Mutating a helical minibinder against a HicA family toxin

The binder covered a surface of helices and neighboring loops, where threonines, a histidine and an isoleucine lay among several lysines. This surface belonged to the target, an addiction module toxin of the HicA family from the Parcubacteria group. All structures here were computed rather than measured, so every effect on binding is a prediction.

Target sequence: MSNDIKHKDLYLKLGNIKRAEEWLKAAETLNLRICGGGKHPYTIRDPKKPDDNGKGSLIAVIQTTLHKTINQKIFKEILKFGIPEEDIWRALDLL

Starting binder, 63 residues: NPPFDSVMDAFFEFIDQNMPAVMRIIRRGRAKGISDDGISRILKRKMLEWIEKNGYMEWYLAQ

The predicted pose of the binder on its target:
Amino acid sequence: MSNDIKHKDLYLKLGNIKRAEEWLKAAETLNLRICGGGKHPYTIRDPKKPDDNGKGSLIAVIQTTLHKTINQKIFKEILKFGIPEEDIWRALDLL
Amino acid sequence: NPPFDSVMDAFFEFIDQNMPAVMRIIRRGRAKGISDDGISRILKRKMLEWIEKNGYMEWYLAQ
């Protein structure tokens, strides 16, 4: 998984993402569905399943406490959904 | 054999199964002034404890 990342330097710097809003902006750019907020963590979800708020549409949970390792996990979850790596970096304004 | 392809996949599974504890470690580490790299080392140590508890240590040592 991490050995499949082409931009390893950027992957190692994901600790620079400190706020959930940075992930939400990227999700919006990628046309992914955003749910949650308020007392619940935000989630990023499959846009082709607009009525599914269960596990079947879930791509990633965006925790309120972020850390390099949490961000690396979120990044890989978006990759596993099928978004090209370069598109994720561009959506984060890092490429 | 564990259902992991790599040590990094095991780390992500550890995080998934232990998210409240992981968040607590991050928050408390920052309150104590521990760097993000120091927090990463603490999380790795906790992952290794979890690997040993689940009987995966032989697999881990072979990686």

The binder's first helix ran past target residues Lys76, Lys73, Thr69, Gln63 and Thr65, while its second helix met target His67 and Lys18. Each round made a mutation in the reference, meaning the best design so far, and was judged against it.

Round 1 tested p.Met23Leu in the first helix, where the methionine rested against target Gln63 and Thr65. The variant scored far below the reference and was dropped. It could not be placed on the target with confidence, so no new contacts could be read. Leucine is similarly hydrophobic but branched, and may have fitted poorly where a flexible chain had lain.

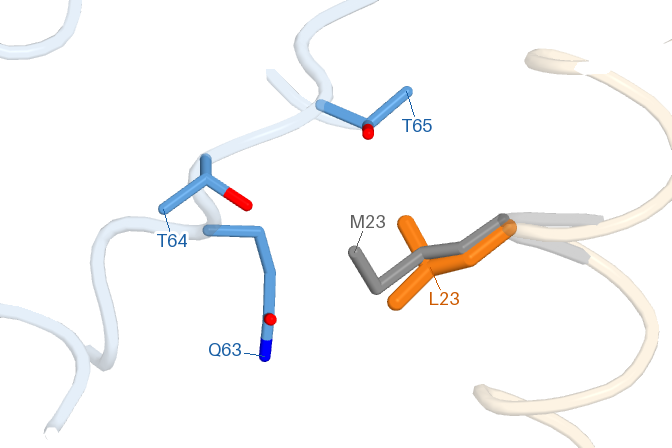
The p.Met23Leu variant laid onto the earlier pose near target Gln63, Thr64 and Thr65, with the old side chain gray, the new one orange and target residues blue. Only one of the repeated predictions is pictured each time, with dashes for its possible hydrogen bonds; the discussion ignores those that don't recur across predictions.

In round 2, p.Asp16Glu lengthened a first-helix acid that formed a salt bridge with target Lys73 and sat close to target Glu77. The calculation strongly disfavored it, and aspartate stayed. No reliable complex emerged. One possibility is that the extra methylene carried the negative charge into a worse position relative to Glu77.

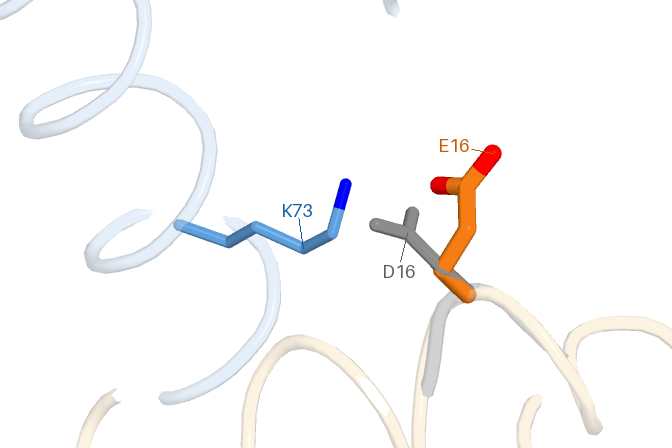
The p.Asp16Glu variant overlaid on the earlier pose beside target Lys73.

Round 3 made p.Ile15Leu one position earlier, where the isoleucine touched target Thr69 and Lys73. This was predicted to be very harmful and was set aside. The binder's placement became uncertain. Because the two residues are isomers, the likely issue was shape: moving the branch changes which surfaces a side chain can meet.

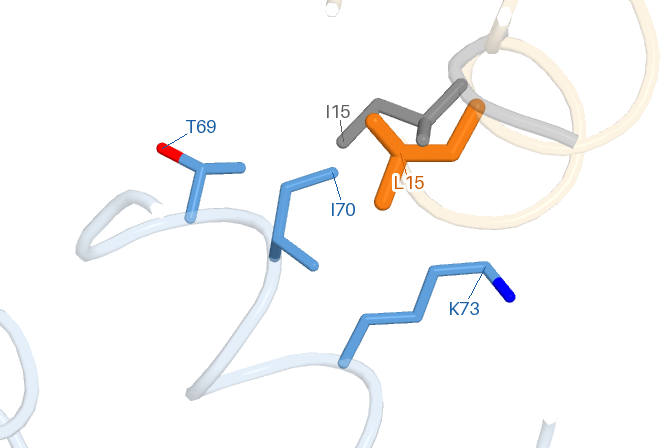
The p.Ile15Leu variant superimposed on the earlier pose, with target Thr69, Ile70 and Lys73.

Round 4 introduced p.Arg30Tyr toward the end of the first helix. The arginine hydrogen-bonded to the backbone of target Leu66, with its positive charge near target Lys18. The variant scored far above the reference and took its place. Tyrosine kept the backbone bond, added a hydrogen bond to Lys18 and leaned on target Thr65. Elsewhere, binder Ile26 shifted from target Thr65 to Ile70, and binder Ile15 left target Thr69. Replacing a repelling charge with a neutral polar group probably explained much of the gain.

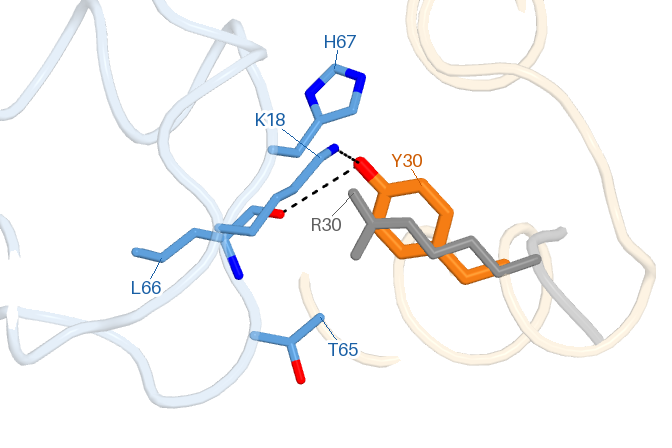
The p.Arg30Tyr site with target Lys18, Thr65, Leu66 and His67.

Round 5 applied p.Tyr30Gln to that tyrosine, with its links to target Lys18, Thr65 and Leu66. The mutation was predicted to be harmless but no advance, so tyrosine remained. Glutamine retained only the bond to the Leu66 backbone, and nearby contacts rearranged. This suggested that neither the ring nor the Lys18 bond was essential, and that losing the positive charge had mattered more.

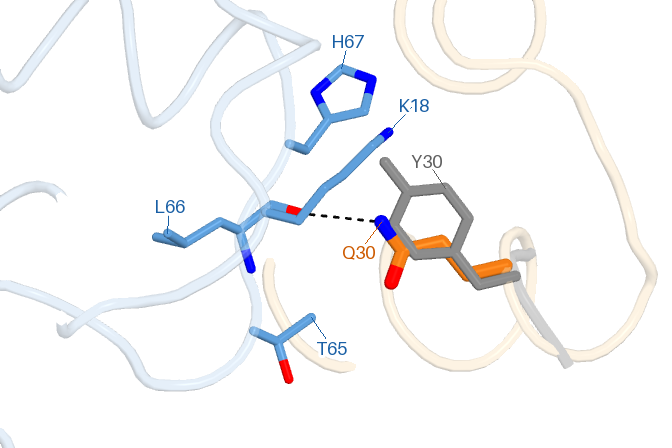
The p.Tyr30Gln site beside target Lys18, Thr65, Leu66 and His67.

Round 6 returned to the methionine lying on target Gln63 and Thr65, with p.Met23Ile. It was expected to hurt binding severely and was discarded. As with leucine, there was no trustworthy bound arrangement. Both branched replacements had fared badly, which implied that hydrophobic character alone did not satisfy this site.

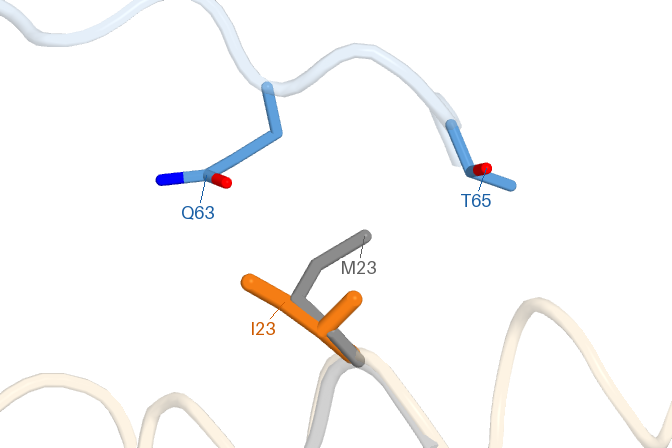
The p.Met23Ile variant laid onto the earlier pose next to target Gln63 and Thr65.

In round 7, p.Phe12Tyr added a hydroxyl to a first-helix ring nestled against target Gln72, Lys73 and Lys76. The calculation disfavored the change, and phenylalanine was kept. Tyrosine still touched both lysines but met target Glu77 in place of Gln72. Lysine side chains offer nonpolar stems for a ring to lie on, and accommodating the hydroxyl may have nudged the ring from its better seat.

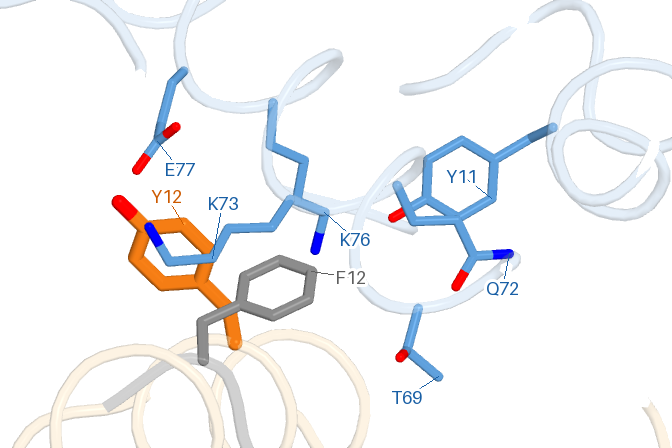
The p.Phe12Tyr site among target Gln72, Lys73, Lys76 and Glu77.

Round 8 tried p.Val22Met at a first-helix position that only grazed target Ile70. The result scored far below the reference, which stood. Methionine found no consistent partner on the target, although binder Met23 gained contact with Ile70. The contacts did not explain so large a loss.

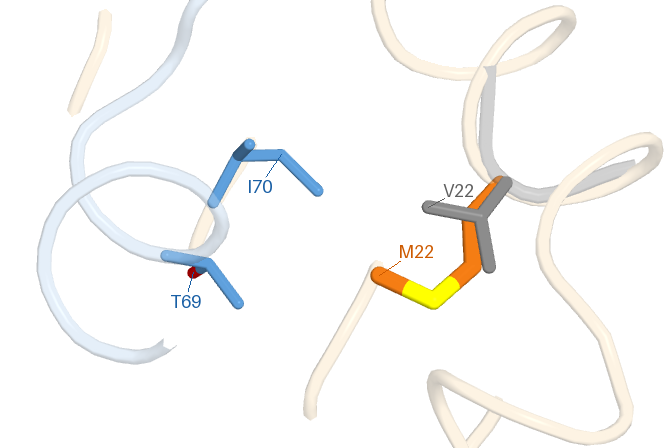
The p.Val22Met site with target Thr69 and Ile70.

Round 9 reversed a first-helix charge with p.Arg27Asp. In the reference, the arginine hydrogen-bonded to target Thr64 and Thr65 and lay against the latter. The variant scored about level and was not adopted. Aspartate kept a hydrogen bond to Thr65, while binder Tyr30 traded its bond to target Leu66 for contact with target His67. A threonine hydroxyl can donate or accept hydrogen bonds, which may be why either charge was tolerated.

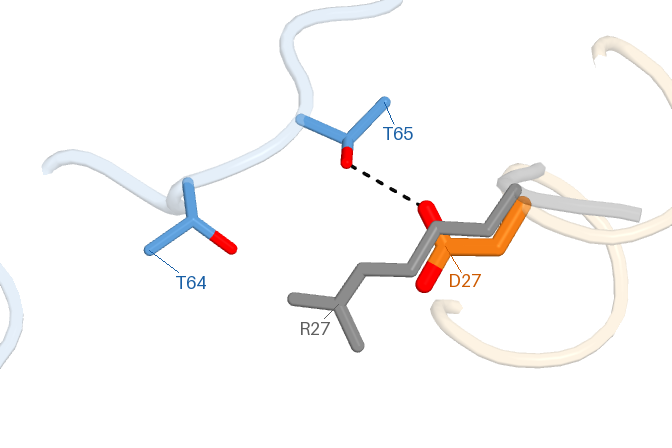
The p.Arg27Asp site next to target Thr64 and Thr65.

In round 10, p.Tyr30Glu put an acid where tyrosine bonded to target Lys18 and the Leu66 backbone and touched Thr65. It was predicted to be very harmful, so tyrosine stayed. Glutamate merely brushed Leu66 and formed no salt bridge with Lys18. Binder Ser40 lost its bond to target His67, though binder Asp37 gained a salt bridge with target Lys68. Similarly sized glutamine had been tolerated, so the site seemed to prefer a neutral hydrogen-bond donor. A nearby lysine did not guarantee a place for an acid.

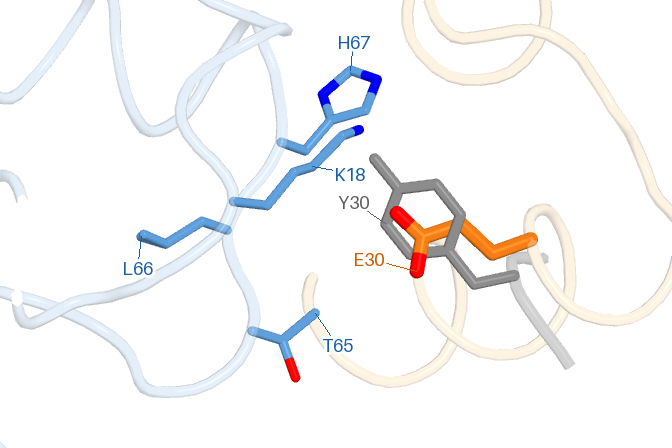
The p.Tyr30Glu site with target Lys18, Thr65, Leu66 and His67.

Round 11 brought p.Phe11Met to a first-helix ring that rested on target Thr69. The calculation favored it, and it joined Tyr30 in a new reference. Methionine held the same contact, and binder Ile15 now reached target Ile70. A slimmer, more flexible side chain plausibly let this part of the helix settle more snugly.

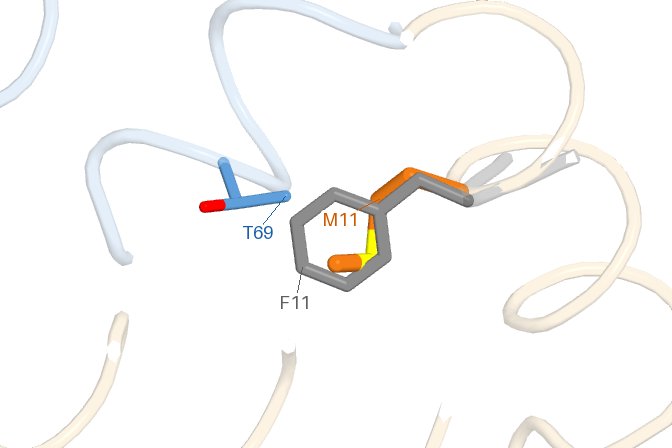
The p.Phe11Met site beside target Thr69.

Round 12 examined p.Met23Gln, again at the methionine touching target Gln63 and Thr65. It was expected neither to help nor to hurt, and the reference was unchanged. Glutamine preserved both contacts and added a hydrogen bond to the Thr65 backbone, while binder Arg27 and Tyr30 lost their contacts with that threonine. Glutamine is polar but, like methionine, unbranched until its far end at least, supporting the inference that leucine and isoleucine had suffered from their shape.

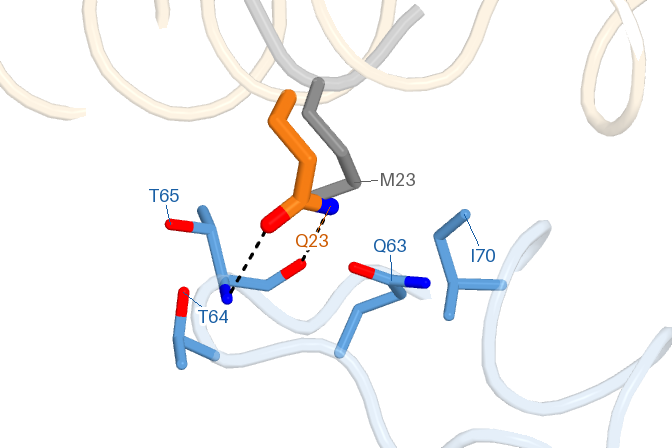
The p.Met23Gln site with target Gln63, Thr64, Thr65 and Ile70.

In round 13, p.Met8Glu altered a residue early in the first helix that lay against target Tyr11. The mutation was predicted to be helpful and was carried into the reference. Glutamate still touched that tyrosine and now hydrogen-bonded to it, while also contacting target Ser2 and forming a salt bridge with target Lys76. Farther along, binder Met23 moved from target Thr65 to Ile70. The acid likely helped because it kept the existing packing while pairing with polar groups that methionine could not use.

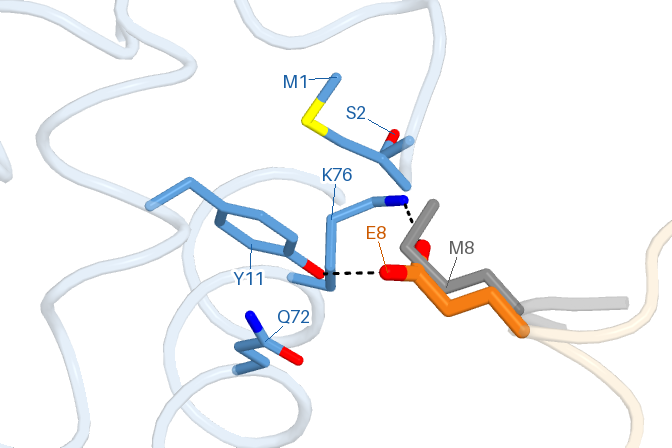
The p.Met8Glu site among target Ser2, Tyr11, Gln72 and Lys76.

Round 14 moved to the second helix with p.Asp36Leu. The aspartate formed a salt bridge with target Lys18, and its backbone hydrogen-bonded to target His67. Strongly disfavored by the calculation, the variant was dropped. Its position on the target could not be established. The lost charge and the added nonpolar bulk were both possible causes, and this mutation alone could not separate them.

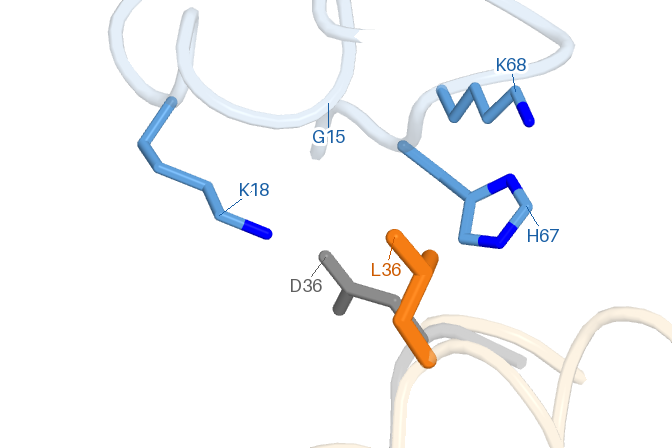
The p.Asp36Leu variant overlaid on the earlier pose near target Gly15, Lys18, His67 and Lys68.

Round 15 used p.Asp16Gly to remove the side chain that paired with target Lys73 near Glu77. The variant scored about the same as the reference, which kept its aspartate. Glycine made only glancing contact with Lys73, and binder Ile15 regained target Thr69. Attraction to Lys73 and repulsion from Glu77 may have roughly canceled, leaving the aspartate dispensable even though a longer acid had been costly.

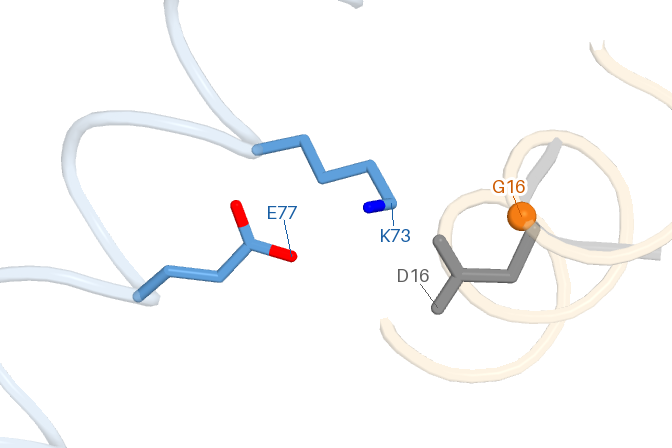
The p.Asp16Gly site with target Lys73 and Glu77.

In round 16, p.Arg27Glu replaced an arginine that by now only skimmed target Thr65. The calculation had no clear preference, and arginine was retained. Glutamate lay against Thr65 and hydrogen-bonded to it, but binder Ile26 lost that threonine and binder Met23 returned to it from target Ile70. As with aspartate here, contacts seemed to be redistributed without a net benefit.

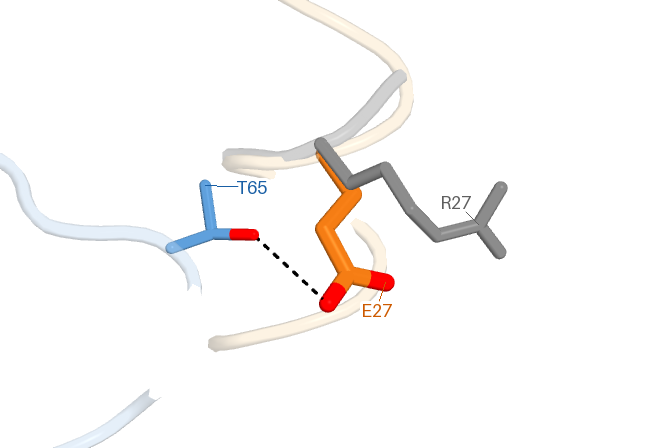
The p.Arg27Glu site beside target Thr65.

Round 17 tested p.Asp36Gly at the second-helix residue linked to target Lys18 by its side chain and to His67 by its backbone. This was predicted to be harmless, though no improvement, and was not kept. Glycine gave up the salt bridge but preserved the backbone bond, and binder Tyr30 regained its bond to target Leu66. The charge thus appeared expendable, pointing to bulk or nonpolar character as the trouble with leucine.

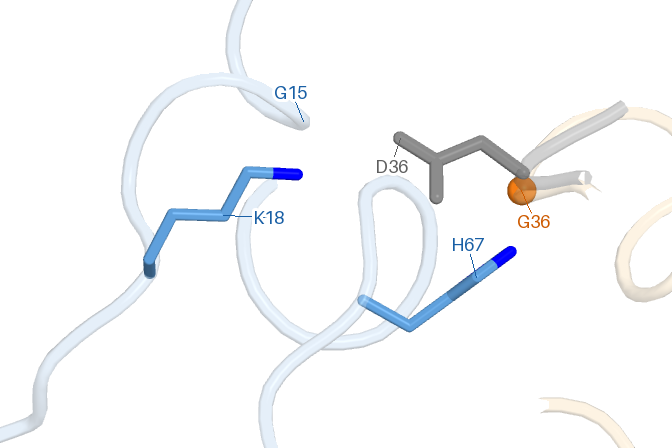
The p.Asp36Gly site with target Gly15, Lys18 and His67.

The best design overall was the reference from round 13, carrying p.Met8Glu/p.Phe11Met/p.Arg30Tyr. It scored far above the starting binder, and its interface was predicted with confidence.

Final binder: NPPFDSVEDAMFEFIDQNMPAVMRIIRRGYAKGISDDGISRILKRKMLEWIEKNGYMEWYLAQ

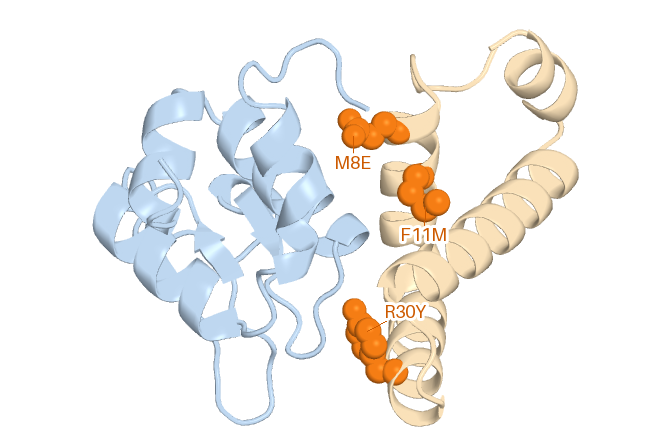
The final complex, with the target pale blue, the binder pale orange and the side chains that differ from the start as orange spheres.

Taken together, the predictions favored a first helix with a nonpolar middle and polar contacts at either end. At binder position 8 they preferred a glutamate reaching target Tyr11 and Lys76, and at position 30 a neutral hydrogen-bonding residue, tyrosine or glutamine, near target Lys18 and Leu66. Between these, they favored flexible methionine at 11, phenylalanine at 12, isoleucine at 15, valine at 22 and a slender methionine or glutamine at 23. Binder Met19, Ile26, Ile39 and Ser40 also lined the modeled interface but were never varied.

On the second helix, the predictions favored a small residue at position 36, with its backbone bonded to target His67. They tolerated either charge at binder position 27 and the loss of the salt bridge at 16 or 36. They argued against leucine or isoleucine at 23, a charge of either sign at 30, a hydroxyl on the ring at 12, leucine at 15, and the larger side chains tried at 16, 22 and 36.